# Designing a minibinder against a bacterial DUF4783 domain-containing protein

The target was a bacterial DUF4783 domain-containing protein: MASFTVQSDVSEIVNALKSANAESVSGYFDSYIDLTLPGKEEVKNIGKNQAGIALRTFFNDAGIHGFDLTSQREAGTTMYMAGKLNGKNRGYNITLLLRNKDGHHQIISVRIN

The starting minibinder was: SLTAEDVRRQVEQLHRIAAKSSSTSDESKARIISWAERHLLELARTGGDADRFLESFFKVLMREVNIDDVPLFDALFDSTQSLLARKSQ

A model of the two together, with the target as the first chain:
Amino acid sequence: MASFTVQSDVSEIVNALKSANAESVSGYFDSYIDLTLPGKEEVKNIGKNQAGIALRTFFNDAGIHGFDLTSQREAGTTMYMAGKLNGKNRGYNITLLLRNKDGHHQIISVRIN
Amino acid sequence: SLTAEDVRRQVEQLHRIAAKSSSTSDESKARIISWAERHLLELARTGGDADRFLESFFKVLMREVNIDDVPLFDALFDSTQSLLARKSQ
Repeated sequence: MASFTVQSDVSEIVNALKSANAESVSGYFDSYIDLTLPGKEEVKNIGKNQAGIALRTFFNDAGIHGFDLTSQREAGTTMYMAGKLNGKNRGYNITLLLRNKDGHHQIISVRIN
Repeated sequence: SLTAEDVRRQVEQLHRIAAKSSSTSDESKARIISWAERHLLELARTGGDADRFLESFFKVLMREVNIDDVPLFDALFDSTQSLLARKSQ
């Protein structure tokens, strides 16, 4: 068996954002999340699959091709991440809230503006 | 454990931190600090769940802090988390 270093869910989420892989990001969504996309009202408790479609549509429409992490904080079972998505015509600020369940992080809120 | 005096000192600290930011509005700063004071006092009174407070505080900060004002977000959060960690019992 090959030795491998277990990469945290957080590192995988960061890498998915950097590669603009909305499908990989949405794989970390909780069953329901709060989602805010630019110019739109917050949608509370959107289902994981619908949130994933919405995120992928935004990444495609905005030409997202990169991400820079600017802050990460954790308290108890909750983690906050902030950064900038690089789009074709402009950058976007993104913040995420994650819940840590026994080492498994799930995204519970995404805000892009 | 967290006392009302601890909360008063924390509110003063939050004002000092917020005074350093020009990117986030004074109205938003006031809403954050007012929210924090009320909920920290409730936490002190009830001995409630600090993690639930911090999750709610994340959401308030996400709503109120200018999204590009990451230093303000971090400073407000770190200061409050440090207080709760010191008063954990």

Every structure and every effect on binding described here was computed rather than measured.

## Around the target's Arg73 and the nearby loop

The first substitution, D78Q, altered the binder's Asp78, which lay against the target's Arg73 and formed a salt bridge with it from helix 4. The result was a large predicted loss. The mutant could not be placed reliably on the target. Glutamine is polar but neutral, so the missing negative charge is the likely cause.

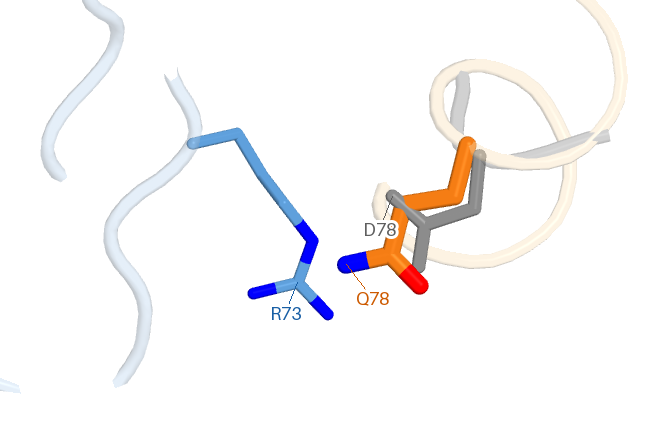
D78Q overlaid on the earlier design's pose beside the target's Arg73, with the old side chain in gray, the new one in orange and the target's residues in blue. Each close-up shows one of several predicted models, with close polar atoms joined by dashes; a bond that most other predictions lack is treated as absent in the text.

D51Y replaced Asp51, on binder helix 3, which touched Gly76 in a target loop. This was expected to hurt badly. No dependable binding arrangement emerged, perhaps because a tyrosine ring needed more room than the loop allowed.

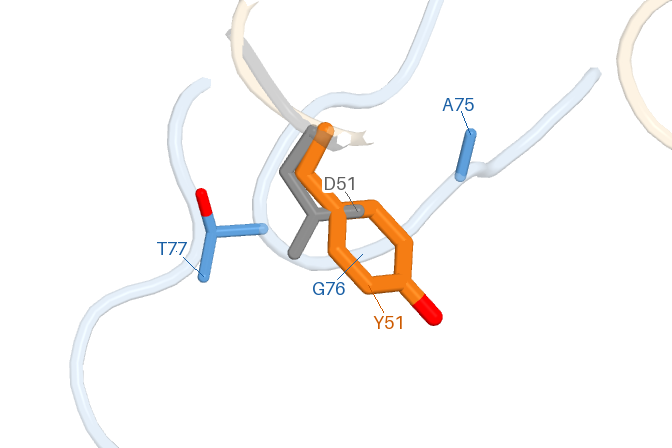
D51Y overlaid on the earlier design's pose, near the target's Ala75, Gly76 and Thr77.

## The strands bearing the target's Tyr80, Leu97 and Arg111

The binder's Phe58 rested on the target's Arg73, Thr78, Tyr80 and Leu97. Exchanging it for glutamate, F58E, brought a large predicted loss and left the complex poorly defined. Burying a charge against leucine and a tyrosine ring was probably too costly.

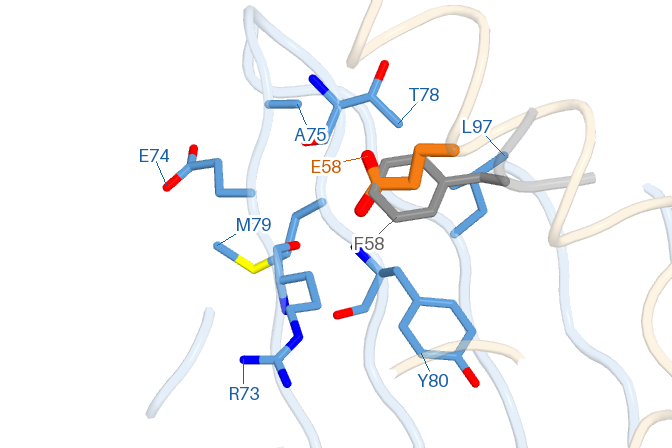
F58E among the target's Arg73, Thr78, Tyr80 and Leu97.

F58Y/I67H added a hydroxyl to that same ring and replaced Ile67, a binder loop residue touching the target's Asn93 and Asn113. Together they were expected to hurt severely. With no trustworthy structure to inspect, neither substitution could be singled out.

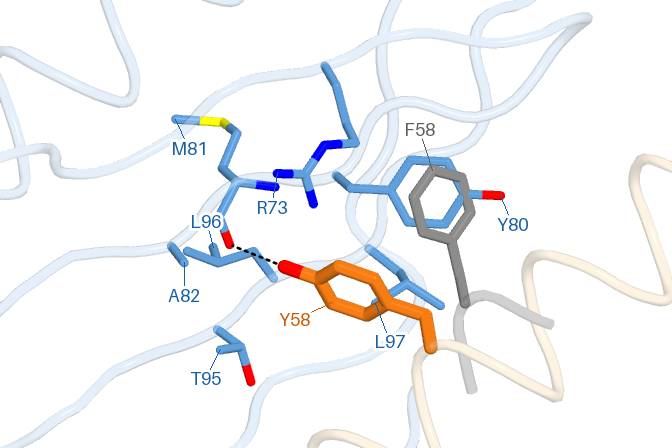
F58Y, from the F58Y/I67H mutant, with the target's Arg73, Tyr80, Thr95 and Leu97.

I67Q, also made on the starting design, changed only the isoleucine beside the target's Asn93 and Asn113. It gave a predicted gain and became the best design so far. Gln67 lay against the target's Asn93 and Arg111 and hydrogen-bonded to Thr95, Asn113 and the backbone of Arg111. The binder's Asp68 also picked up a hydrogen bond to the target's Asn93. An amide can both donate and accept hydrogen bonds, which likely suited this polar patch better than a hydrocarbon did.

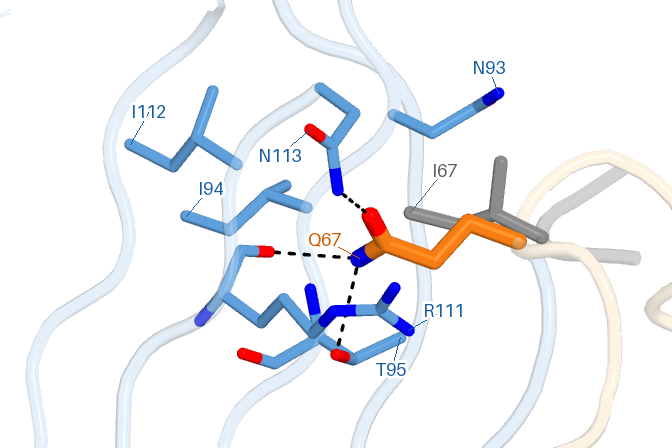
I67Q with the target's Asn93, Thr95, Arg111 and Asn113.

With Gln67 carried forward, F58H replaced the phenylalanine contacting the target's Arg73, Ala75, Thr78, Tyr80 and Leu97. A large predicted loss followed, and the binder's position became uncertain. Histidine keeps a flat ring, but its polar nitrogens may have been hard to bury here.

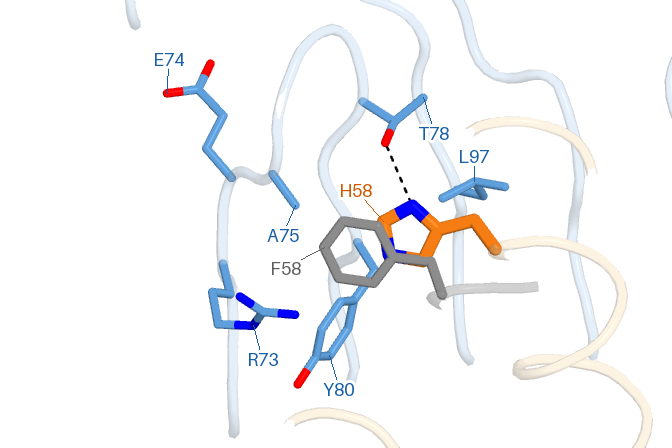
F58H facing the target's Arg73, Ala75, Thr78, Tyr80 and Leu97.

## Near the target's Asp34, Arg111 and Arg73

In K59R/Q81A, the binder gave up Lys59, which leaned on the target's Leu97, and Gln81, which hydrogen-bonded to the backbone of the target's Glu74. The pair was expected to help, and both joined the best design so far. Arg59 kept the Leu97 contact and formed a salt bridge with the target's Asp34, although it also came near the target's positively charged Arg99. Ala81 only grazed the target's Ala75. The new salt bridge is a plausible source of the gain, but neither substitution was tested alone.

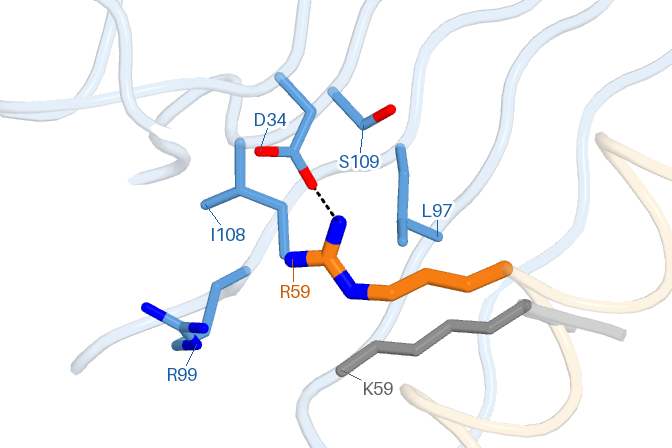
K59R, from the K59R/Q81A mutant, with the target's Asp34, Leu97 and Arg99.

R63Q removed the charge of the binder's Arg63, which just brushed the target's Arg111. Predicted binding was essentially unchanged, and the substitution was not kept. Gln63 made equally little contact, suggesting that this position was too peripheral for its charge to matter much.

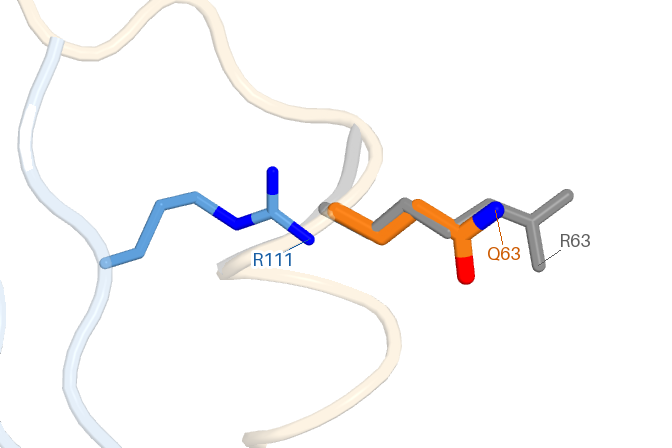
R63Q near the target's Arg111.

D74S shortened the binder's Asp74, which hydrogen-bonded to the target's Ser71 and Tyr80 and formed a salt bridge with Arg73. The predicted loss was large. Ser74 retained only a faint contact with Tyr80. The binder's Asp51 gained hydrogen bonds to the target's Thr77 and Thr78, but these apparently could not replace the network around the missing carboxylate.

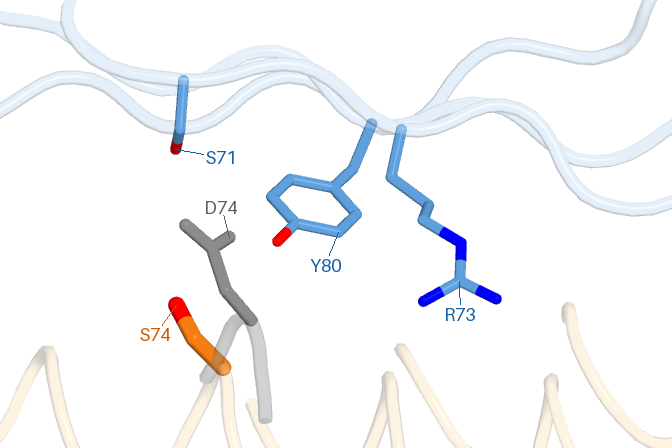
D74S with the target's Ser71, Arg73 and Tyr80.

## Along binder helices 3 and 4

D51H/L54V changed two binder residues: Asp51, next to the target's Gly76 and Thr77, and Leu54, next to its Ala75. This mutant was expected to hurt. His51 hydrogen-bonded to Thr77 and Val54 still reached Ala75, but contacts shifted elsewhere, and the binder's Asp74 lost its hydrogen bond to the target's Tyr80. The binder may have sat less well overall, though the effects of the two substitutions could not be separated.

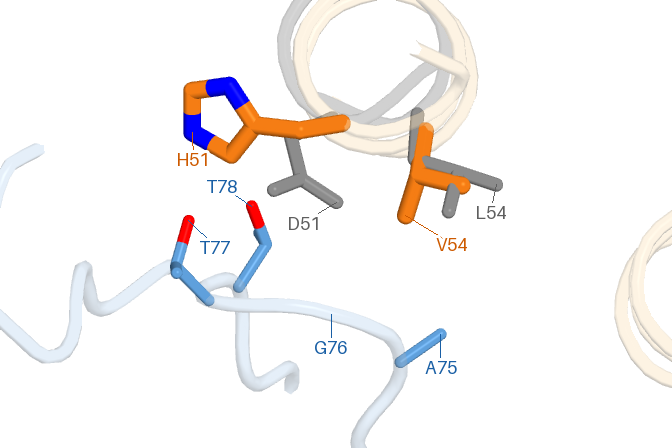
D51H/L54V alongside the target's Ala75, Gly76, Thr77 and Thr78.

The binder's Arg59, paired with the target's Asp34 and resting on its Leu97, became tryptophan in R59W. That produced a large predicted loss. Trp59 spread across the target's Leu97, Ile108 and Ser109, but the salt bridge was gone, as were some contacts made by other binder residues. Broader nonpolar packing seemed a poor trade for the charge pair.

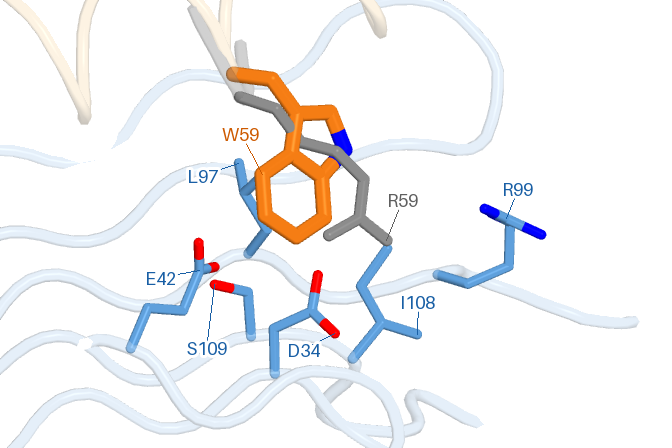
R59W with the target's Asp34, Leu97, Ile108 and Ser109.

D74T returned to the binder aspartate that engaged the target's Ser71, Arg73 and Tyr80. It was expected to hurt greatly, and no reliable complex was obtained. Like serine, threonine offers a short, neutral hydroxyl side chain, so the missing charge and reach probably explain both results.

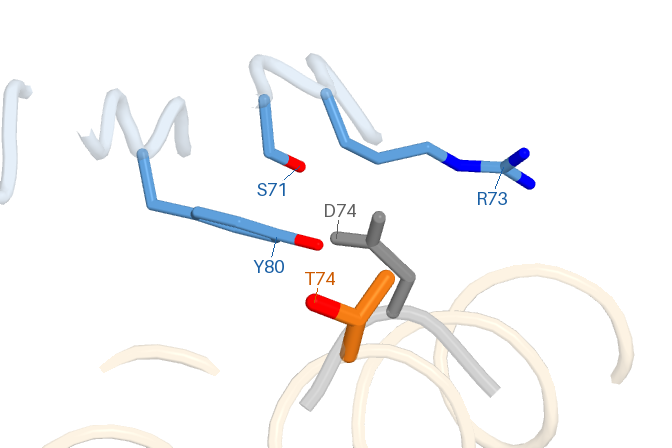
D74T beside the target's Ser71, Arg73 and Tyr80.

E55Q/R59W replaced the binder's Glu55, which paired with the target's Arg99 and touched Ile108, along with Arg59, the partner of the target's Asp34. The outcome was a large predicted loss, with no convincing placement of the binder. Both salt bridges were now impossible, but R59W alone had already been very costly, so the effect of E55Q remained unclear.

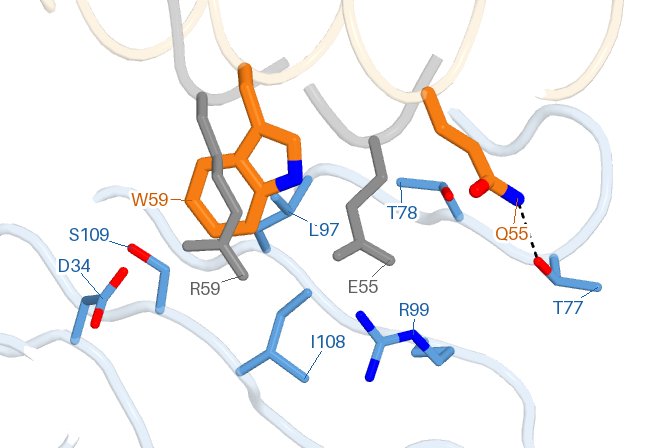
E55Q/R59W with the target's Asp34, Leu97, Arg99 and Ile108.

## The target's nonpolar patch and its polar flanks

F58Y/E64F altered the binder's Phe58, then lying on the target's Thr78, Tyr80 and Leu97, and the binder's Glu64, which had no lasting contact with the target. This came out as a predicted loss. Tyr58 kept the same neighbors and Phe64 found no steady partner, so the contacts did not explain the result.

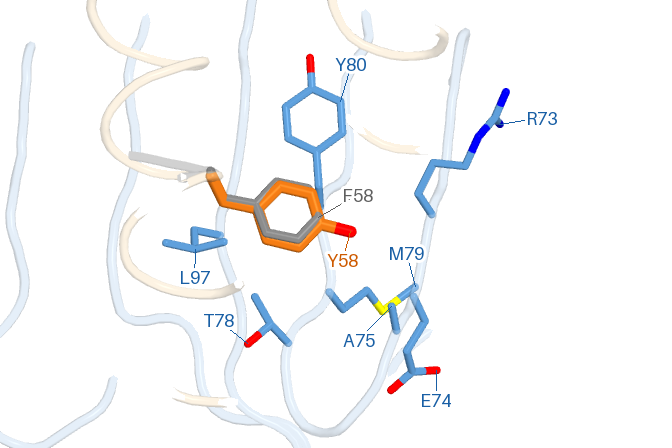
F58Y, from the F58Y/E64F mutant, with the target's Thr78, Tyr80 and Leu97.

Q67F put an aromatic ring in place of the binder's Gln67, then hydrogen-bonded to the target's Thr95 and the backbone of Arg111. The change was expected to hurt. Phe67 touched the target's Asn93, Arg111 and Asn113, but its ring could not make those hydrogen bonds. As with the original isoleucine, packing alone appeared to be worth less here.

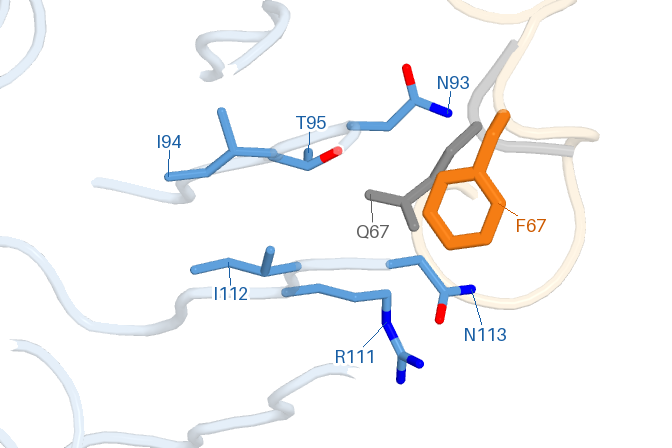
Q67F among the target's Asn93, Thr95, Arg111 and Asn113.

F58V put a smaller side chain where the binder's Phe58 met the target's Thr78, Tyr80 and Leu97. The predicted gain was large, making this the best design so far. Val58 still touched Tyr80 and Leu97, while the binder's Leu54 took up the contact with Thr78 and its Gln67 regained a hydrogen bond to the target's Asn113. Valine may have let the helix settle more comfortably without introducing the polar groups of glutamate, histidine or tyrosine.

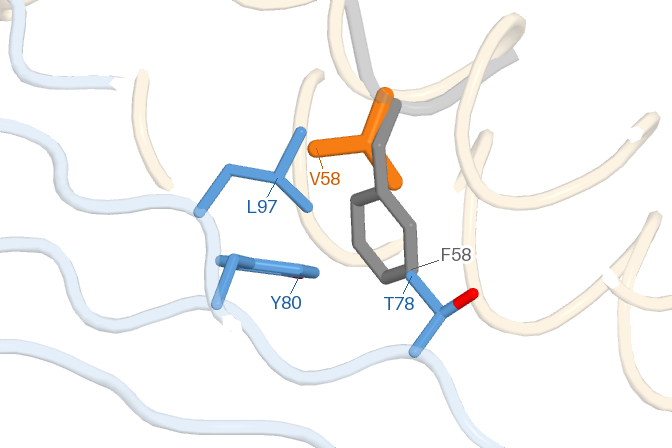
F58V with the target's Thr78, Tyr80 and Leu97.

With Val58 in place, D74E lengthened the acidic binder residue that met the target's Ser71, Arg73 and Tyr80. The predicted effect was about neutral, so aspartate stayed. Glu74 lacked the hydrogen bond to Tyr80 but kept the one to Ser71 and the salt bridge with Arg73. Set beside serine and threonine, this suggested that the carboxylate mattered more than its exact reach.

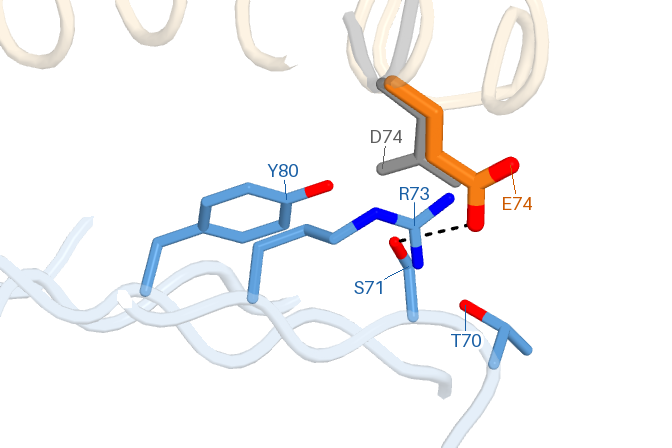
D74E with the target's Thr70, Ser71, Arg73 and Tyr80.

## The interface as a whole

The best design overall carried F58V/K59R/I67Q/Q81A, a large predicted gain over the start, and its interface was modelled with confidence. Its sequence was: SLTAEDVRRQVEQLHRIAAKSSSTSDESKARIISWAERHLLELARTGGDADRFLESFVRVLMREVNQDDVPLFDALFDSTASLLARKSQ

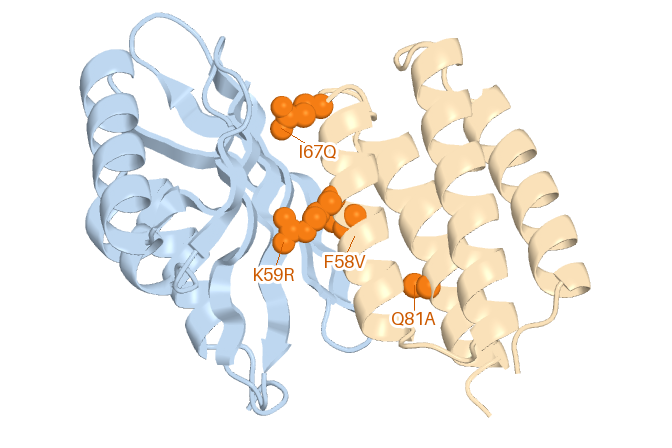
The final complex, with the target in pale blue, the binder in pale orange and the side chains that differ from the start as orange spheres.

The predictions favored a nonpolar center ringed by matched polar contacts. On the target's Tyr80 and Leu97, a compact valine at binder position 58 did best. The binder's Leu54, Met62, Phe73 and Phe77 supplied the surrounding packing, though none was varied alone.

Around that center, the favored binder had acidic side chains at 74 and 78 for the target's Arg73, and glutamine at 67 for hydrogen bonds to the target's Thr95, Asn113 and Arg111 backbone. It also had arginine at 59 for the target's Asp34 and, with less direct support, glutamate at 55 for the target's Arg99.

The predictions argued against polar or charged side chains at binder position 58, neutral replacements at 74 or 78, and large aromatic rings at 51, 59 or 67.